Substitutions in a nanobody designed against a bacterial four helix bundle protein

The target was a bacterial four helix bundle protein with the sequence: MNNKEFAKQLEVRTRLFGISVIKLSATLPNTIEGKVIRNQITKSGTSIGANYREANRSRSKKDFKNKIKISESEASETEYWLEIINDLNWVESKQLNTIIKEAKELLALFTSIANKL

The starting nanobody, numbered sequentially rather than by an antibody scheme, was: EVQLVESGGGVVQPGRSLRLSCAASGFTFSSSYMHWVRQAPGKGLEWIGYIAKDGSTLYNPSLKSLVTISRDDSTNTLYLQMNSLRAEDTAIYYCAKDNDDDDEPYEYGFNFYWGKGTLVTVSS

In silico complex, binder last:
């Protein structure tokens, strides 16, 4: 294993997570409140990978740290929106739990990366 | 030179426990964050968790109930205890040193020193 392989695999993982969030958001209620949550979670869920990809292309440790902190924050925000969706019973719990589990794993991973910075 | 050598892998029956070791040299082990990462056949990398220099741990939430990471700073050894092993736990297990001592530009964003890995096969 090397750092380049790890980074490539995490870029793929975060991209696939963003896709799963987009698919979930499409199933939310077509109401005013549903549209607000759809917009928020789609933005935060896809931003995790977008910022991680940018972190891997940073020119300095400071820029890398800033981008990792953003990915961590976006993972935390995404988990929050998923909890709201769950509390409102908008989506079947089994389907939602899979996405919540991934969000928590990504948050823990980005927290571990950020803690060394 | 940073060196990490994993050991304790092998074939184990489902439901059993296994402890992996990682012998560290070439750096101040007691001041380092250490990680465990695994890769199952045909799958991507899965981060297991880390242990900080003060002994505090953070785990992948999906594995938290099944694993324990510990360190012995007197022997420069990192440990992974795994319980209730399942076929899906078959993987190459890597220990990794977090590079918290960099005054140089990052190239890849994630800057680990990696061990060679040890194979664990959970077979019924």
């Amino acid at each position: 294993m090397n750092n380049k392989e790890f980074a490539k695999q995490l870029e793929v993982r975060t991209r696939l997570f963003g896709i799963s969030v987009i698919k979930l958001s499409a199933t939310l209620p077509n109401t005013i409140e549903g549209k607000v949550i759809r917009n928020q979670i789609t933005k935060s869920g896809t931003s995790i990978g977008a910022n991680y990809r940018e972190a891997n292309r940073s020119r300095s440790k400071k820029d890398f740290k800033n981008k990792i902190k953003i990915s961590e924050s976006e993972a935390s925000e995404t988990e929050y929106w998923l909890e709201i969706i769950n509390d409102l019973n908008w989506v079947e719990s089994k389907q939602l739990n899979t996405i919540i589990k991934e969000a928590k794993e990504l948050l823990a991973l980005f927290t571990s990366i950020a803690n060394k910075l | 030179e940073v060196q990490l050598v994993e050991s304790g892998g092998g074939v184990v029956q489902p439901g059993r426990s296994l402890r992996l070791s990682c012998a560290a040299s070439g750096f101040t082990f007691s001041s380092s964050y250490m990680h465990w990462v695994r890769q199952a056949p045909g799958k991507g990398l899965e981060w297991i968790g880390y242990i900080a220099k003060d002994g505090s741990t953070l785990y992948n939430p999906s594995l938290k109930s099944l694993v324990t990471i510990s360190r012995d700073d007197s022997t420069n050894t990192l440990y992974l205890q795994m319980n209730s092993l399942r076929a899906e736990d078959t993987a190459i297990y890597y220990c990794a040193k977090d590079n918290d001592d960099d005054d140089e530009p990052y190239e890849y964003g994630f800057n680990f020193y990696w061990g060679k890995g040890t194979l664990v096969t959970v077979s019924s």

All structures and binding effects described here were computed predictions, not experimental measurements.

1. With D102E, the nanobody was predicted to hold the target about equally tightly. In CDR3, D102 had formed a salt bridge with target K61, whereas the longer glutamate only grazed it. Binder F110 meanwhile gained contacts with target L10 and Y52, so the bridge was perhaps either dispensable or compensated. The starting design remained the template.

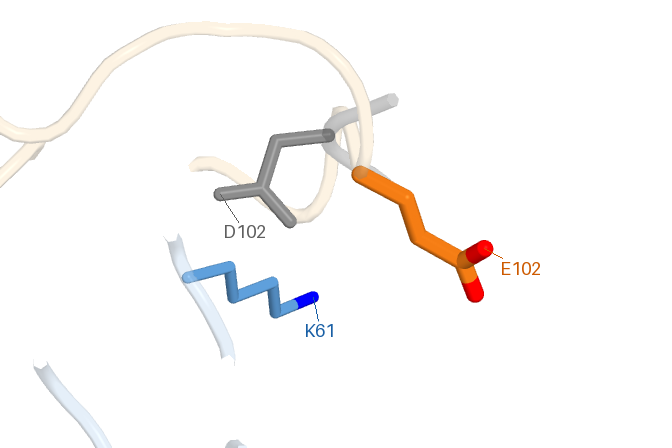
D102E beside target K61, with the old side chain gray, the new one orange and target residues blue. Dashes in these pictures mark polar contacts in a single prediction; the discussion ignores those that don't recur across predictions.

2. The next substitution was G109M, and predicted affinity worsened. This CDR3 glycine had lain at the edge of contact with target N56 and F64. Methionine could not be placed with confidence, so crowding was only a possible explanation. The template was unchanged.

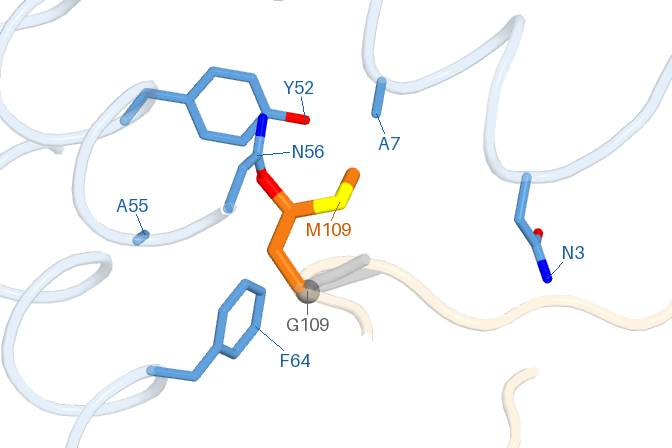
G109M with target N3, A7, Y52, A55, N56 and F64.

3. When D102Y was modeled, it appeared to enhance binding. Tyrosine gave up the salt bridge but still rested against target K61. An aromatic ring can lie along the hydrocarbon stem of a lysine, which may have suited this site better than either acidic residue did. This variant became the template.

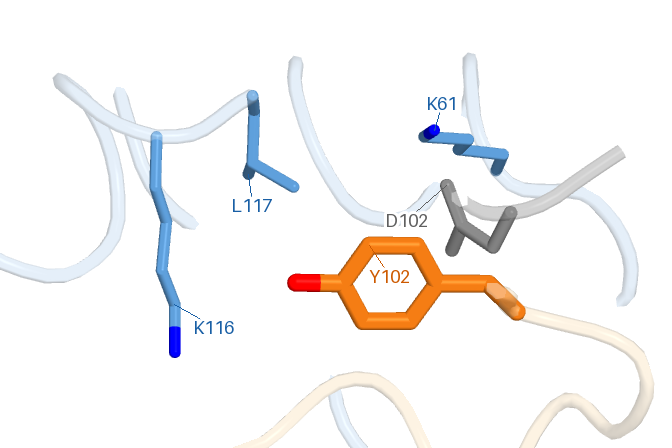
D102Y with target K61, K116 and L117.

4. Binder F110W was tried, and binding dropped in the model. The CDR3 phenylalanine had nestled against target F6 and I113, while tryptophan merely brushed target N3. Binder Y33 also lost its contact with target K116. The larger ring probably did not fit this hydrophobic patch, and phenylalanine was kept.

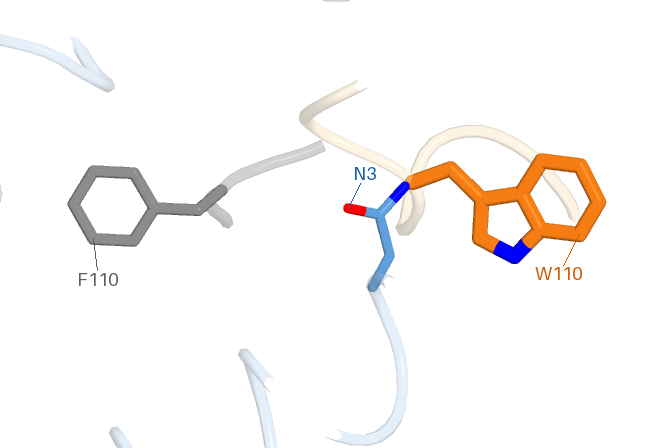
F110W near target N3, with the old binder laid onto the new pose.

5. In CDR2, L58N reduced predicted binding. Leucine had lain against target T111 and S112, but asparagine scarcely reached S112, and the hydrogen bond from binder Y50 to target N115 disappeared. A polar amide seemed a poor replacement for leucine's nonpolar surface along this helix, so L58 stayed.

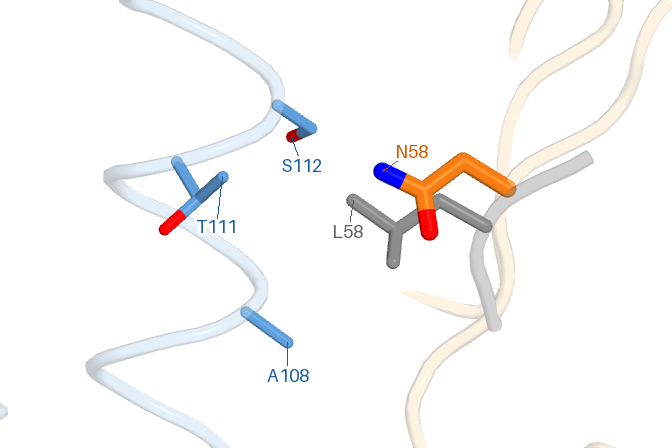
L58N with target A108, T111 and S112.

6. With G109L, the target was expected to be held more weakly. Leucine pressed against target N56 and F64, which glycine had hardly touched. Added contact was thus no guarantee of improvement, perhaps because the branched side chain strained the loop in a confined space. It was not adopted.

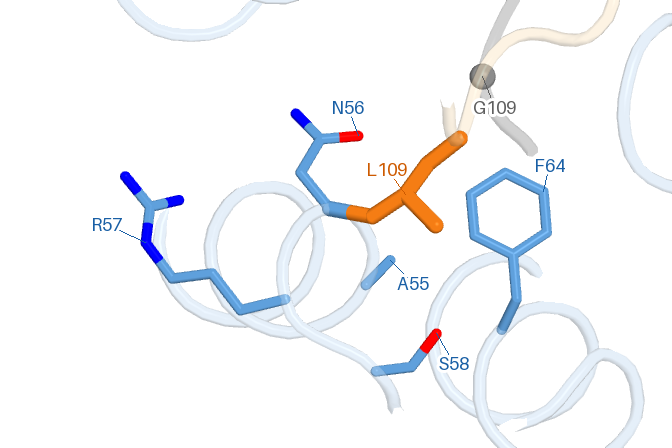
G109L with target A55, N56, R57, S58 and F64.

7. For F112Q, computed affinity worsened greatly. In CDR3, F112 had made a hydrogen bond through its backbone to target N3, and no reliable placement emerged for glutamine. A backbone bond alone did not explain so large an effect, although the ring may have supported the loop's shape. F112 was retained.

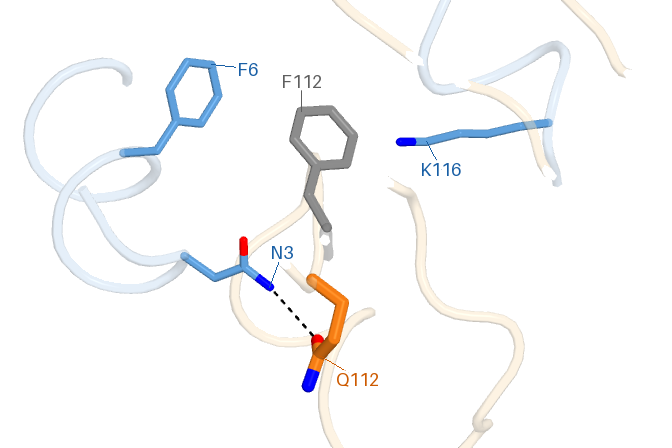
F112Q with target N3, F6 and K116.

8. Modeling G109W suggested that it impaired binding. Where glycine had skimmed target N56 and F64, tryptophan hydrogen-bonded to target S58 and leaned on S60, K61 and F64. Binder Y33, however, parted from target K116. As with methionine and leucine, the bulk probably could not be housed without cost, and the variant was set aside.

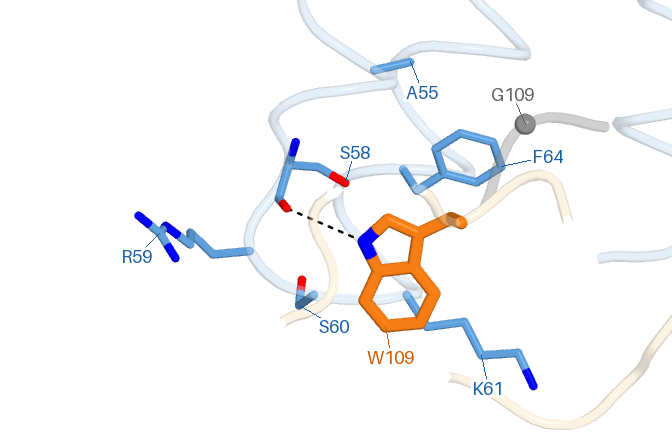
G109W with target A55, S58, R59, S60, K61 and F64, the old binder laid onto the new pose.

9. When Y59F was tried, modeled binding held roughly steady. Both rings at this CDR2 position made only glancing contact with target A108, suggesting that the hydroxyl contributed little. The template kept tyrosine.

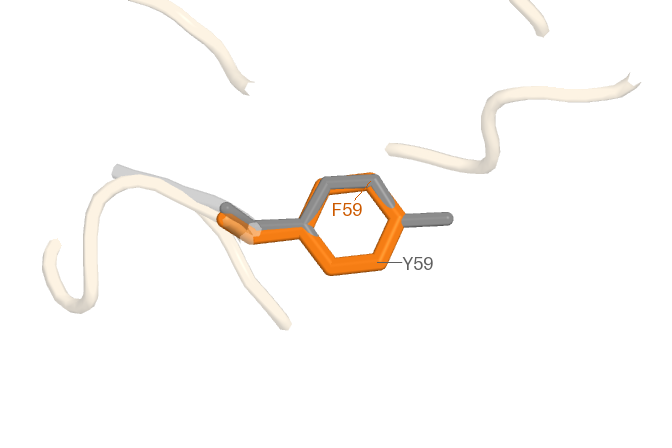
Y59F, with no target residue close enough to be drawn.

10. In this binder, G109A boosted predicted binding. Glycine's marginal contacts gave way to packing against target F64 and I113, with a hydrogen bond from the alanine backbone to target K116. A methyl group apparently fitted where larger side chains had not, and it may also have restrained the loop. The substitution joined D102Y in the template.

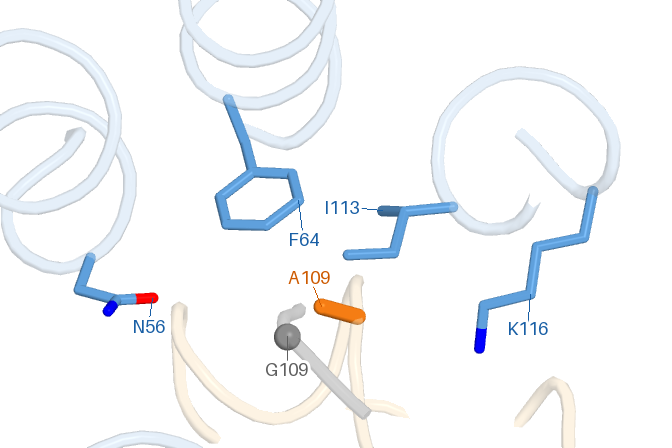
G109A with target N56, F64, I113 and K116.

11. With Y106R, the target was predicted to be held far more tightly. This CDR3 residue exchanged contact with target K4 for contact with target F64, whose ring could favor arginine's flat, charged end. Binder Y102 also left target K61 for F64, I113 and K116, while binder D98 and F112 lost packing against target K116 and F6, respectively. The gain may therefore have owed as much to a rearranged loop as to arginine's own contact. This variant became the template.

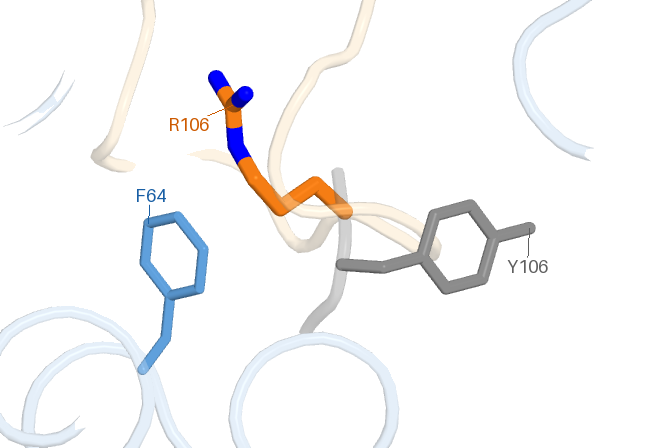
Y106R beside target F64, with the old binder laid onto the new pose.

12. Y108I followed, and predicted affinity fell sharply. The CDR3 tyrosine had covered target N3, K4 and A7, whereas isoleucine only grazed target F64. Binder Y102 also lost target F64, I113 and K116, and new packing by binder D98 and A109 evidently did not compensate. The broad ring seemed to brace the loop against the target's N-terminal helix, and it was kept.

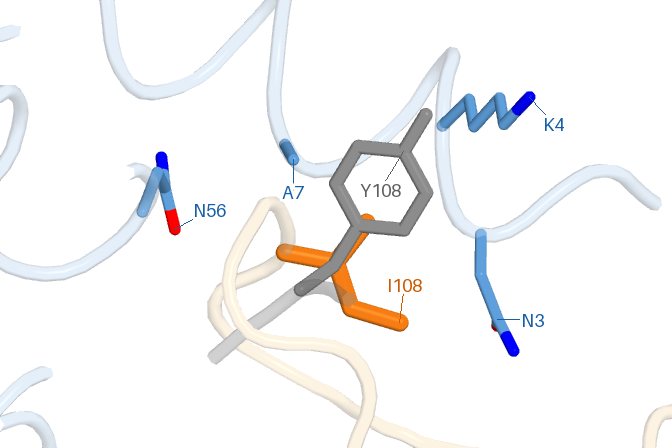
Y108I with target N3, K4, A7 and N56.

13. As modeled, Y102F appeared to leave binding essentially unaffected. Phenylalanine met the same target residues as tyrosine, namely F64, I113, K116 and L117, and binder F112 regained contact with target F6. The ring thus seemed to matter more than the hydroxyl. The template retained Y102.

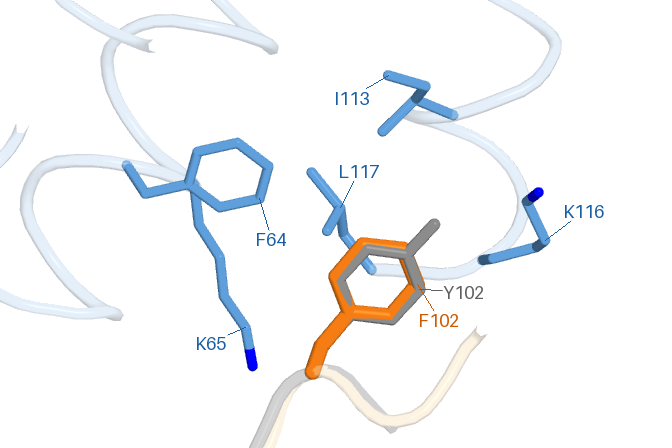
Y102F with target F64, K65, I113, K116 and L117.

14. L58N was tried on the updated template, and binding dropped according to the model. Leucine's packing against target T111 and S112 was replaced by no stable contact, and a new hydrogen bond from binder Q39 to target Q9 did not make up the difference. The preference for leucine had outlasted the changes in CDR3, and L58 stayed.

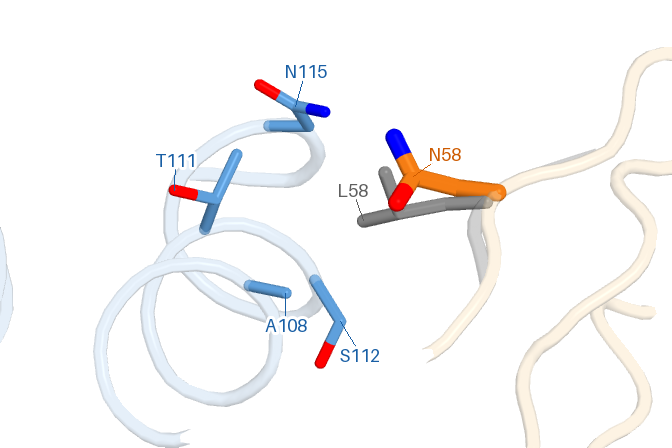
L58N with target A108, T111, S112 and N115.

15. In the template carrying R106, A109G greatly reduced predicted binding. Alanine had by then settled against target Y52 and F64, with a backbone hydrogen bond to target N56, and glycine kept only a backbone bond to that residue. Binder Y102, Y108 and F110 lost target I113, N3 and L109, respectively, although binder D98 and Y102 regained packing on target K116 and K61. These scattered shifts suggested that the methyl group helped organize the loop, and alanine was kept.

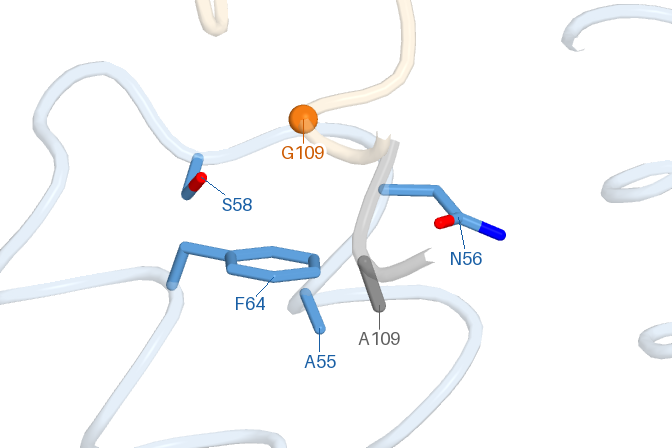
A109G with target A55, N56, S58 and F64, the old binder laid onto the new pose.

The best design carried D102Y, Y106R and G109A. It was predicted to bind far better than the starting nanobody, and its interface was modeled with confidence.

Its sequence was: EVQLVESGGGVVQPGRSLRLSCAASGFTFSSSYMHWVRQAPGKGLEWIGYIAKDGSTLYNPSLKSLVTISRDDSTNTLYLQMNSLRAEDTAIYYCAKDNDDYDEPREYAFNFYWGKGTLVTVSS

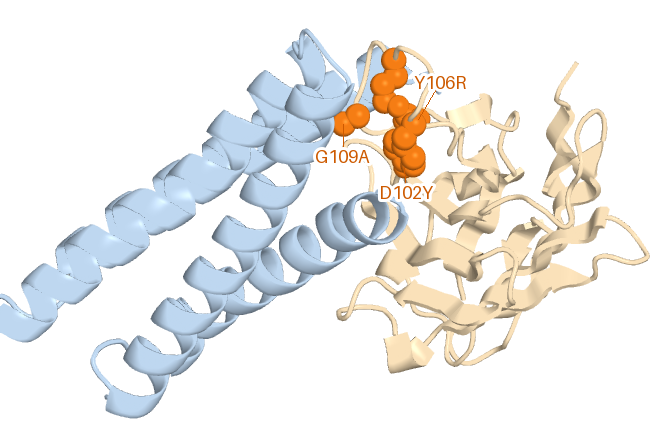
The whole final complex, with the target pale blue, the binder pale orange and side chains that differ from the start as orange spheres.

Overall, the predictions favored a CDR3 rich in aromatic residues. Binder position 102 accepted tyrosine or phenylalanine against target F64, I113, K116 and L117, while binder Y108 covered the target's N-terminal helix. Binder F110 lay among target F6, L10, Y52, L109, F110 and I113, and phenylalanine was strongly preferred to glutamine at binder position 112. Beside target F64, the models favored arginine at binder position 106 and alanine at 109. In CDR2, they favored nonpolar L58 against target T111 and S112.

Binder framework residues L45, W47 and W114 supplied further packing, and binder D98 and D103 formed salt bridges with target K116 and K61, although none of these was varied. The predictions argued against glycine or bulky residues at binder position 109, tryptophan at 110, isoleucine at 108, and polar amides at 58 or 112.